The target is a nucleotidyltransferase domain-containing protein from Chloroflexota.

Target sequence: MTTEREAQLEALLRTLIERVKPEKVVLFGSYADDTATPQSDIDLLVILESDLRRDRRQEMISRALRPRRVPVDILAYTPAEVETCMANPASFVRHILTTGKIIYERHTERMVGESMG

Starting minibinder sequence: SKEIERLFKEAFEELFEKYSKELRREYPEEVERMKREMLSVISELFRISPVTFDLFDHIQFRFKQLYRKYGFKAPKEFFRELEEAKRELMKLQ

Predicted complex (target, then binder):
């Protein structure tokens, strides 16, 4: 919401990209809809390849973001899990991806020039 | 899934009481209204969603929004213990 919070979010995102190397990060909740208060957490959906159980992924990401001055809540899903969620119209993850703000996405530059199949 | 919903509500009520004692003394009507809304959220989301971690992540988000709506600080320990309950219930599938 404020310039200070925007700077805090940018710093968190920079650390997240460097240490976790996600495929995509989506901002949702009160920071995405501009209703955040001082008590609000930053809510992030982090999409990453991982062999870890979901709770271990979320713990690993939370530890990678320490120390931090703002509360952050992480939902960590793999691309395959996201695909499953997208098939369900009632899915929370689908809702986040449809209405949230994508604040980072890893791009693959050449899909057409590399495949002849 | 009705059995998992019932067990989750029981865990929720136990944990909510554990972590809301002081808040209830100061704001008894507001805490009771919030509890009722949280129970309604559980019922609503279990009706429309299969029992998955996605469902429980949605419930947790809605609970945090309810704490914010009432101007209360969300207790981290409540959510930590609720996460443990979610994991145990997912094993019953």
């Amino acid at each position: 919401m404020t310039t200070e919070r925007e700077a805090q979010l940018e710093a968190l995102l920079r650390t997240l990209i460097e240490r976790v190397k996600p495929e995509k990060v989506v901002l949702f909740g009160s920071y995405a809809d501009d209703t955040a208060t001082p008590q609000s957490d930053i809510d992030l959906l982090v999409i990453l390849e991982s062999d870890l159980r979901r709770d271990r992924r979320q713990e690993m990401i939370s530890r990678a973001l320490r120390p931090r001055r703002v509360p952050v809540d992480i939902l960590a899903y793999t691309p395959a899990e996201v695909e499953t969620c997208m098939a369900n119209p009632a899915s929370f993850v689908r809702h986040i991806l449809t209405t949230g703000k994508i604040i980072y996405e890893r791009h693959t530059e050449r899909m057409v020039g590399e495949s002849m199949g | 899934s009705k059995e998992i919903e019932r067990l989750f509500k029981e865990a929720f009520e136990e944990l909510f009481e554990k972590y809301s004692k002081e808040l209830r003394r100061e704001y008894p009507e507001e805490v009771e209204r919030m509890k009722r809304e949280m129970l309604s959220v559980i019922s609503e989301l279990f009706r429309i969603s299969p029992v998955t971690f996605d469902l429980f992540d949605h419930i947790q988000f809605r609970f945090k929004q309810l704490y914010r709506k009432y101007g209360f600080k969300a207790p981290k320990e409540f959510f930590r213990e609720l996460e443990e309950a979610k994991r145990e219930l997912m094993k019953l599938q």

All the structures and outcomes described here were predicted by computation, and none was checked by experiment.

The first step put valine in place of the binder's Ile48, which lay against the target's Ala90, and leucine in place of Asp57. That aspartate formed a salt bridge with the target's Arg54, hydrogen-bonded to Tyr77 and touched Leu75 and Phe92. The variant was a far poorer predicted binder and could not be placed reliably on the target. Leucine resembles aspartate in shape but can make neither polar bond, a plausible cause, although the valine may have contributed.

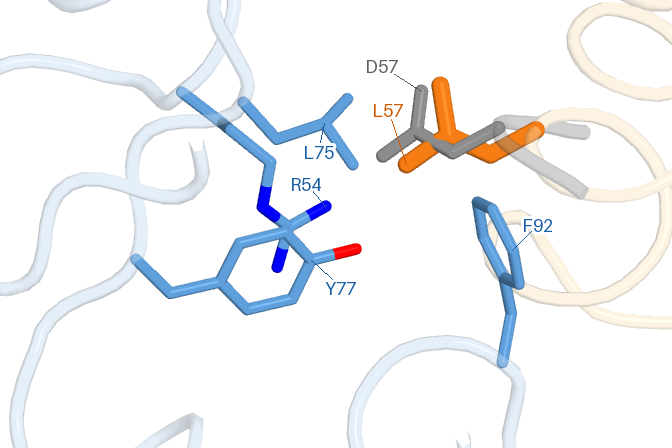
Leucine in place of Asp57 near the target's Arg54, Leu75, Tyr77 and Phe92, with the old side chain gray, the new one orange and target residues blue. These views use one predicted model apiece and draw its polar contacts as dashes; the description keeps to bonds found in a majority of the models.

Next came glutamate in place of the binder's Asp54 and methionine in place of Arg68. Asp54 sat against the target's Cys85, Ser91 and Phe92, hydrogen-bonding to Ser91 and the backbone of Phe92 and Val93, while Arg68 only grazed Ser30, Thr35, Thr37 and Ser40. Predicted affinity hardly moved, and neither substitution was kept. Glutamate preserved the hydrogen bonds and also touched Tyr77, methionine rested on Ser30, and the binder's Arg87 lost its salt bridge to the target's Asp55. Backbone NH groups suit a carboxylate, and this site apparently had room for a longer one.

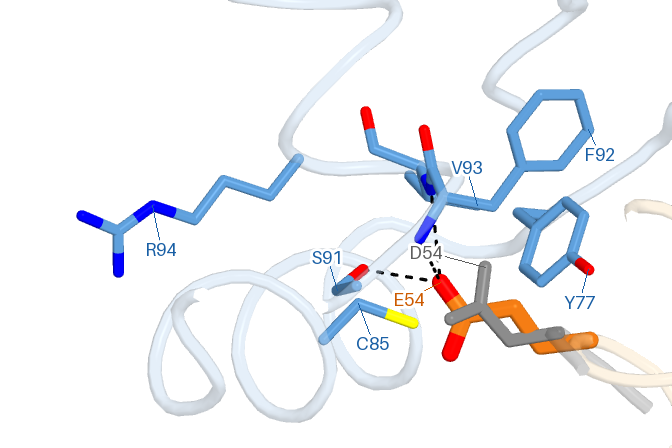
Glutamate in place of Asp54, with the target's Tyr77, Cys85, Ser91, Phe92 and Val93.

The third step placed isoleucine at the binder's Ser49, a loop residue that brushed the target's Asn88, and arginine at Gln60, which had no lasting contact. This design scored above the start, and both substitutions were carried forward. Ile49 settled against the target's Ala90, Arg60 formed a salt bridge with Asp73, and the binder's Asp54 gained a backbone hydrogen bond with the target's Tyr77. Either the added nonpolar contact or the new charge pair could explain the gain.

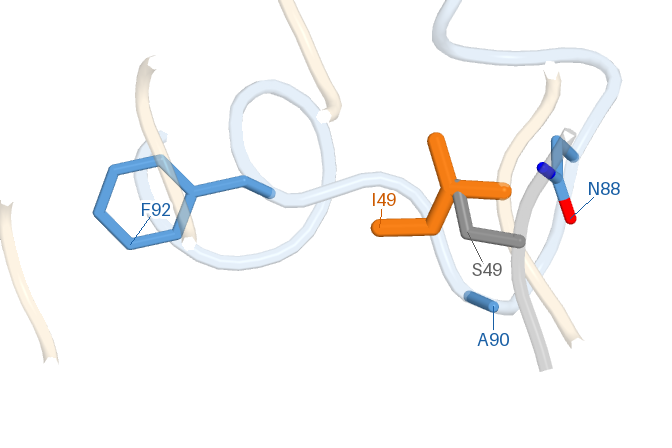
Isoleucine in place of Ser49, with the target's Asn88, Ala90 and Phe92.

Arginine then went in place of the binder's Asp57, the partner of the target's Arg54 and Tyr77, and methionine in place of His58, which leaned on the target's Phe92. The pair was predicted to weaken binding greatly, and no dependable binding arrangement emerged. An arginine at 57 would face the like charge of the target's Arg54, so repulsion is a reasonable guess, with the methionine's share unknown.

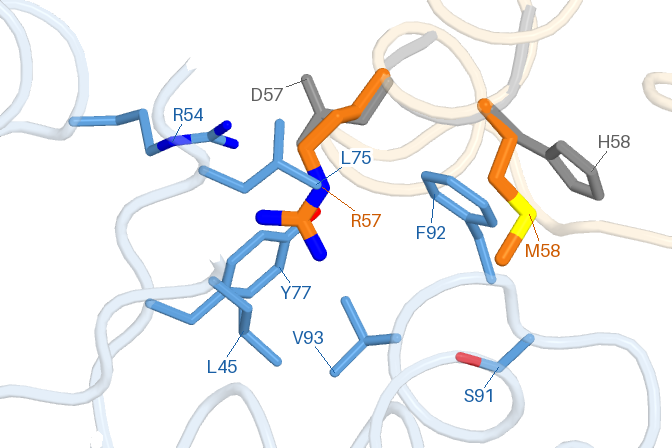
Arginine at 57 and methionine at 58, laid onto the earlier design's pose near the target's Arg54, Leu75, Tyr77 and Phe92.

The fifth step combined glutamate in place of the binder's Asp54, which bonded to the target's Ser91 to Val93 stretch, with isoleucine in place of Asp57, still paired with the target's Arg54. Predicted affinity fell steeply, and the complex could not be modelled with confidence. Since Glu54 had been tolerated earlier, suspicion fell on the isoleucine, which offers nothing to a charged partner.

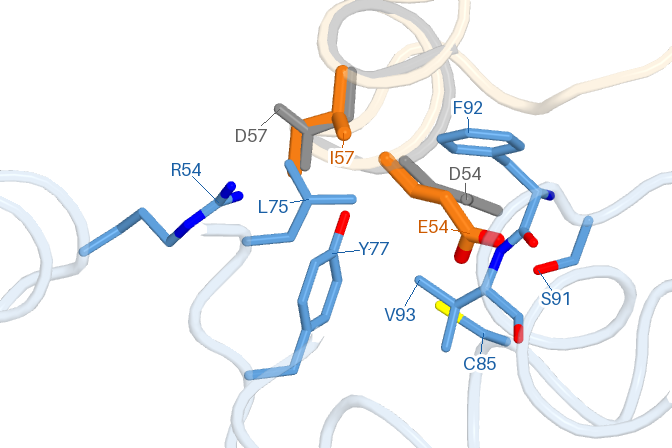
Glutamate at 54 and isoleucine at 57, laid onto the earlier design's pose near the target's Arg54, Tyr77, Ser91 and Phe92.

Serine was tried in place of the binder's Asp54, with its hydrogen bonds to the target's Ser91, Phe92 and Val93, alongside tyrosine in place of Arg60, the partner of the target's Asp73. The result scored far below the best design so far and had no trustworthy placement. Serine is short and neutral, so it probably could not stand in for the carboxylate, and tyrosine could not form the salt bridge.

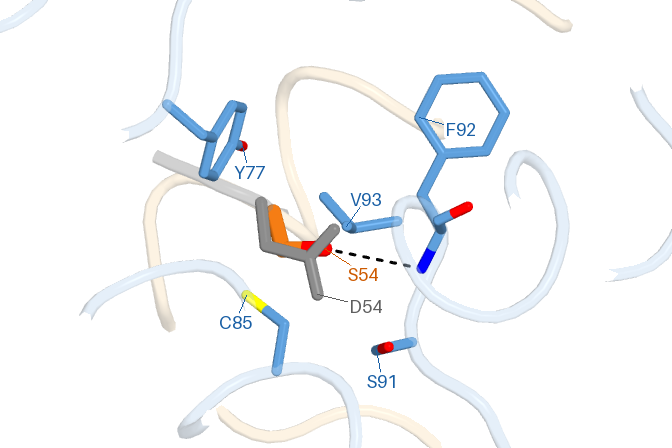
Serine in place of Asp54, with the target's Tyr77, Cys85, Ser91, Phe92 and Val93.

The seventh step put arginine in place of the binder's Asp54 and tyrosine in place of Asp57, which between them bonded to the target's Arg54, Tyr77 and Ser91 to Val93. This made a much poorer predicted binder, whose position on the target was uncertain. Both carboxylates had given way to bulky groups, which likely crowded the site as well as breaking its polar bonds.

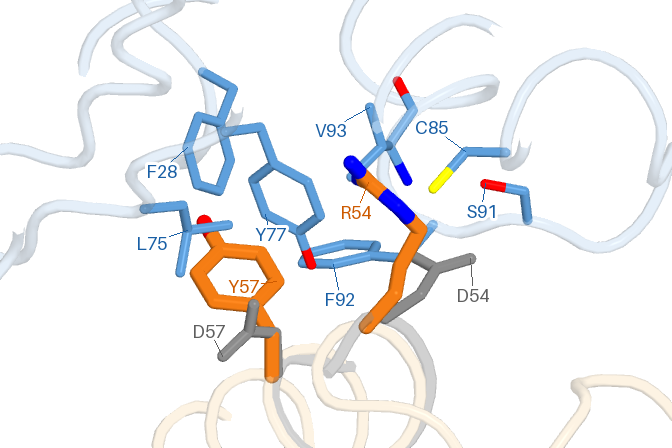
Arginine at 54 and tyrosine at 57, laid onto the earlier design's pose near the target's Leu75, Tyr77, Ser91 and Phe92.

Lysine was then put in place of the binder's Ile48, beside the target's Ala90, and glycine in place of His58, beside the target's Phe92. Predicted affinity rose, and this became the best design so far, with both substitutions retained. Lys48 kept the Ala90 contact and added a backbone hydrogen bond with the target's Asn88, while Gly58 scarcely reached Phe92. Removing histidine may have relieved crowding, or the new bond may have helped, but the two were not separated.

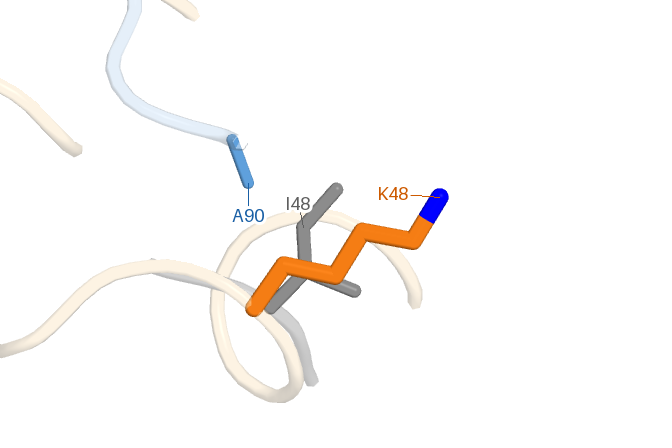
Lysine in place of Ile48, with the target's Ala90.

The ninth step brought tyrosine in place of the binder's Phe53, which lay along the target's Arg54 and made a backbone hydrogen bond with Tyr77. It also put lysine in place of Phe61, which covered the target's Phe28, Gly29 and Phe92. Together they were predicted to weaken binding sharply. Tyr53 kept the old contacts, whereas Lys61 gained a salt bridge with the target's Asp43 but left Phe28 and Gly29. The charge pair seemingly could not make up for a ring lost from this nonpolar patch.

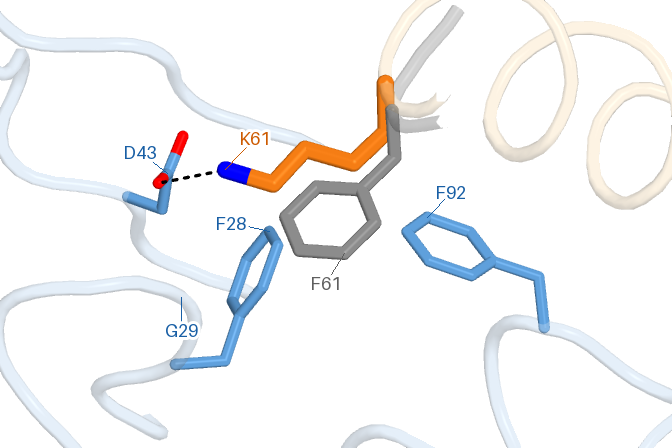
Lysine in place of Phe61, with the target's Phe28, Gly29, Asp43 and Phe92.

Isoleucine in place of the binder's Phe53, next to the target's Arg54, was paired with glutamine in place of Arg60, which bridged to the target's Asp73. The variant scored level with the best design so far and was set aside. Ile53 touched the target's Arg54 and Tyr77 and kept the backbone bond. Gln60 made no steady contact, and the binder's Arg68 lost a hydrogen bond to the backbone of the target's Thr35. The Arg60 bridge therefore looked dispensable, unless isoleucine offset its loss.

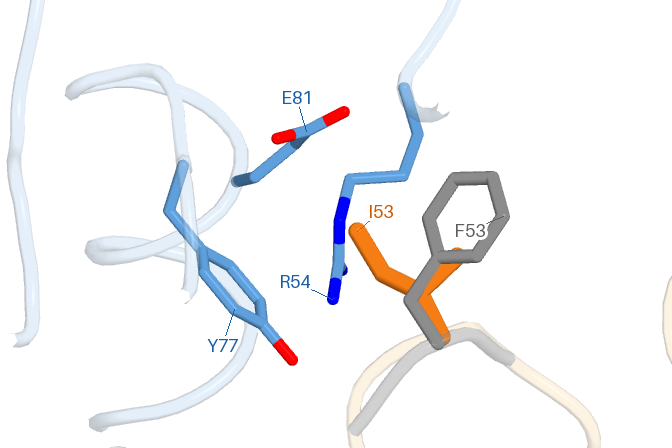
Isoleucine in place of Phe53, with the target's Arg54, Tyr77 and Glu81.

Tyrosine returned in place of the binder's Phe53, over the target's Arg54, now with valine in place of Arg68, which touched and hydrogen-bonded to the target's Thr35. Predicted affinity was essentially unchanged, so neither was adopted. Tyr53 behaved like phenylalanine, and Val68 had no steady contact. This suggested that the Thr35 bond mattered little, and that Lys61 had caused the ninth step's drop.

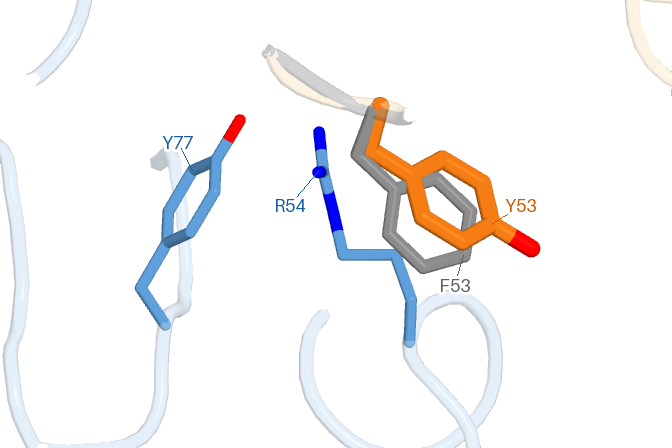
Tyrosine in place of Phe53, with the target's Arg54 and Tyr77.

The twelfth step put histidine in place of the binder's Phe61, on the target's Phe28, Gly29 and Phe92, and isoleucine in place of Leu66, which had no steady target contact. The design was neither a better nor a poorer predicted binder, and was not kept. His61 held Phe28 and Phe92 but not Gly29, Ile66 stayed out of contact, and the binder's Arg68 lost its Thr35 bond. A smaller flat ring appeared sufficient against the target's two phenylalanines.

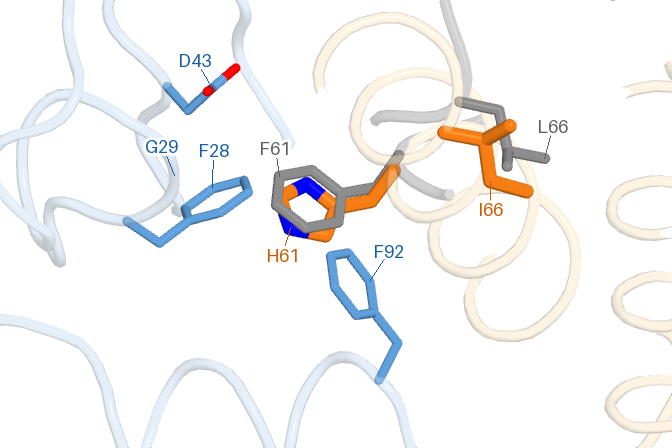
Histidine at 61 and isoleucine at 66, with the target's Phe28, Gly29, Asp43 and Phe92.

Histidine again took the place of the binder's Phe61 on that patch, with arginine in place of Glu14, a first-helix residue without a regular target partner. The scores were comparable, and the best design so far stood. His61 touched the same phenylalanines, and Arg14 found no partner. The binder's Lys64 gained a salt bridge with the target's Asp43 while Arg68 lost its Thr35 bond, an exchange with no evident net effect.

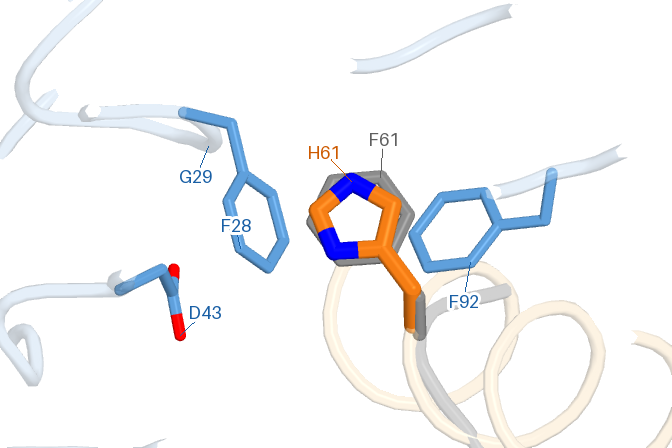
Histidine in place of Phe61, with the target's Phe28, Gly29, Asp43 and Phe92.

The fourteenth step joined tyrosine in place of the binder's Phe53, by the target's Arg54, with histidine in place of Phe61, by the target's Phe28, Gly29 and Phe92. Predicted binding held steady, and the pair was dropped. Both rings made the contacts they had made in separate steps, and the binder's Arg68 again let go of the target's Thr35. As Tyr53 was shared with the ninth step, the contrast pointed to a ring suiting position 61 much better than lysine.

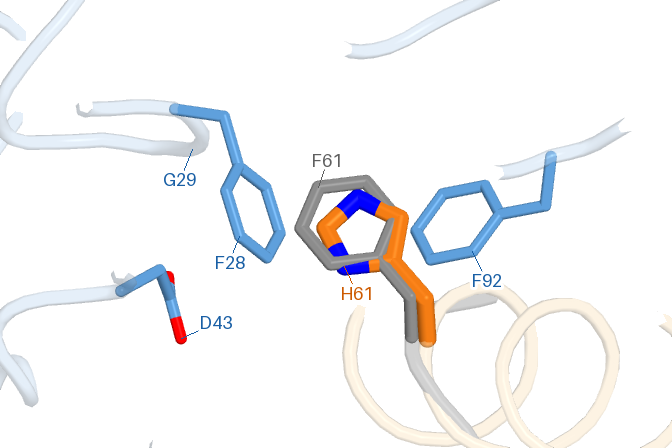
Histidine in place of Phe61, shown among the target's Phe28, Gly29, Asp43 and Phe92.

Tryptophan in place of the binder's Phe53, against the target's Arg54, came with arginine in place of Lys64, which bridged to the target's Asp41 and Asp73. This scored about the same as the best design so far and did not replace it. Trp53 preserved the old contacts, and Arg64 kept Asp73 while trading Asp41 for Asp43. The acidic cluster seemed to accept either positive side chain.

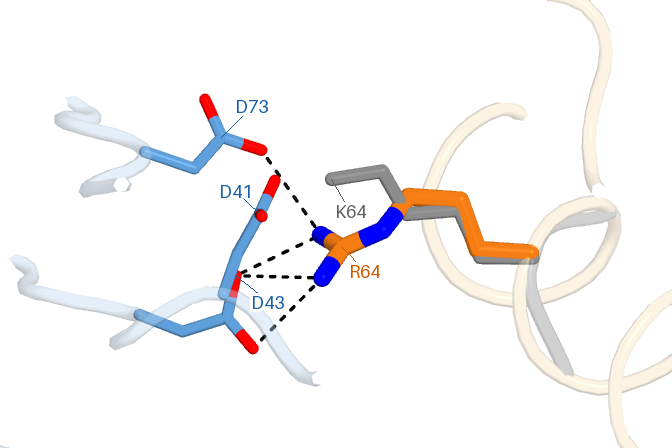
Arginine in place of Lys64, with the target's Asp41, Asp43 and Asp73.

Glutamate was then put in place of both the binder's Lys48, at the target's Asn88 and Ala90, and Asp57, bonded to the target's Arg54 and Tyr77. Predicted affinity fell a long way. Glu48 kept its contacts, but Glu57, though still touching Leu75 and Phe92, lost both polar bonds, and the binder's Arg68 lost its Thr35 bond. Position 57 probably needs aspartate's length as well as its charge, although the charge reversal at 48 may also have counted.

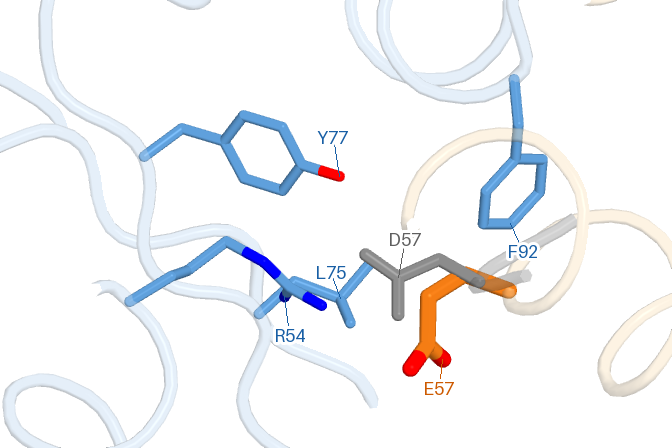
Glutamate in place of Asp57, with the target's Arg54, Leu75, Tyr77 and Phe92.

The seventeenth step put glutamine in place of the binder's Pro50, a loop residue just skimming the target's Asn88, and histidine in place of Phe61 on the target's aromatic patch. The variant scored well below the best design so far, with no credible complex. His61 had been tolerated repeatedly, which implicated the glutamine. Proline's faint contact does not explain this, but its rigidity may have shaped the loop leading into the binder's third helix.

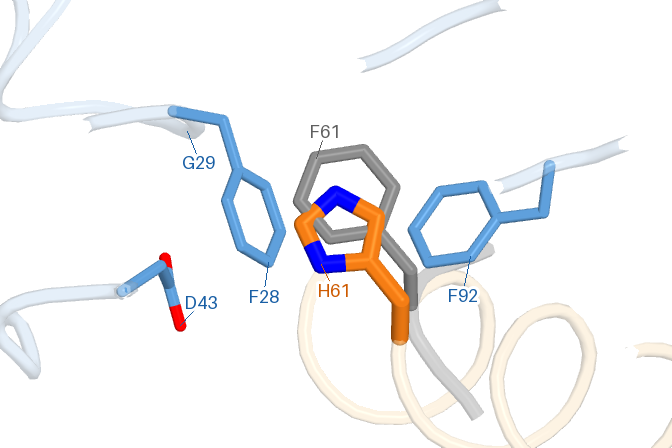
Histidine in place of Phe61, beside the target's Phe28, Gly29, Asp43 and Phe92.

Leucine was tried in place of the binder's Phe61, on the target's Phe28, Gly29 and Phe92, with asparagine in place of Lys64, the partner of the target's Asp41 and Asp73. These substitutions were predicted to weaken binding severely, leaving the binder's placement unresolved. A flat ring and a positive charge had gone together, and either loss might have been responsible.

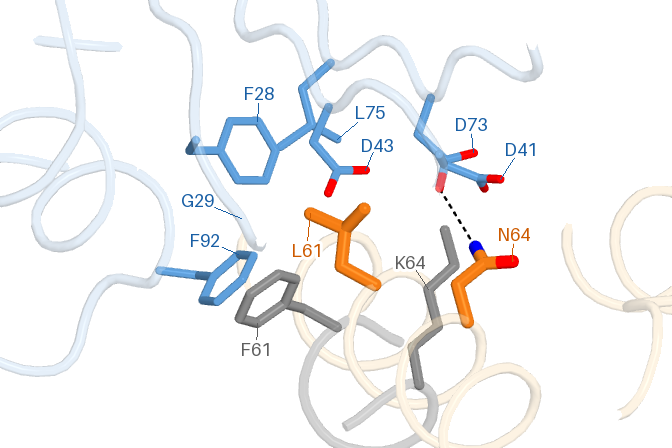
Leucine at 61 and asparagine at 64, with the target's Phe28, Gly29, Asp41, Asp73 and Phe92.

The best design overall came from the eighth step, carrying Lys48, Ile49, Gly58 and Arg60. It was a better predicted binder than the start, and its interface was modelled with confidence.

Final sequence: SKEIERLFKEAFEELFEKYSKELRREYPEEVERMKREMLSVISELFRKIPVTFDLFDGIRFRFKQLYRKYGFKAPKEFFRELEEAKRELMKLQ

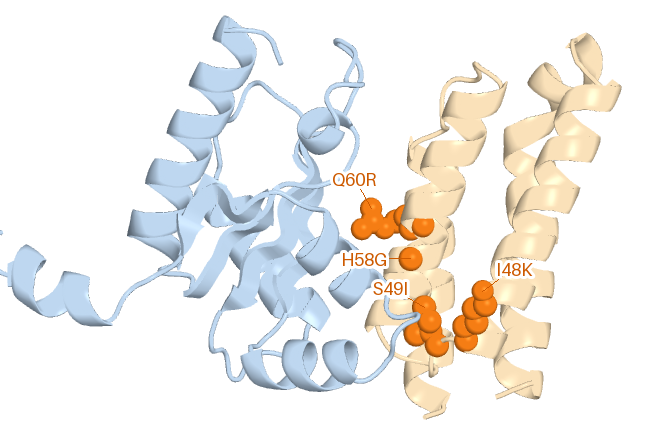
The whole final complex, with the target pale blue, the binder pale orange and side chains that differ from the start as orange spheres.

Although substitutions were always made in pairs, the predictions consistently favored an interface carried by the binder's third helix. They favored aspartate at 57 to meet the target's Arg54 and Tyr77, and aspartate or glutamate at 54 for Ser91 and the backbone of Phe92 and Val93. Position 61 did best with a flat ring, phenylalanine or histidine, against the target's Phe28 and Phe92, and position 64 with lysine or arginine facing the aspartates around Asp73. Lys48 and Ile49 near the target's Ala90 arrived in favorable pairs, with Gly58 and Arg60 respectively. Position 53 accepted varied aromatic or nonpolar side chains, and the arginines at 60 and 68 seemed optional. The predictions argued against any replacement tried for Asp57, and against losing the carboxylate at 54, the ring at 61, the charge at 64 or the proline at 50.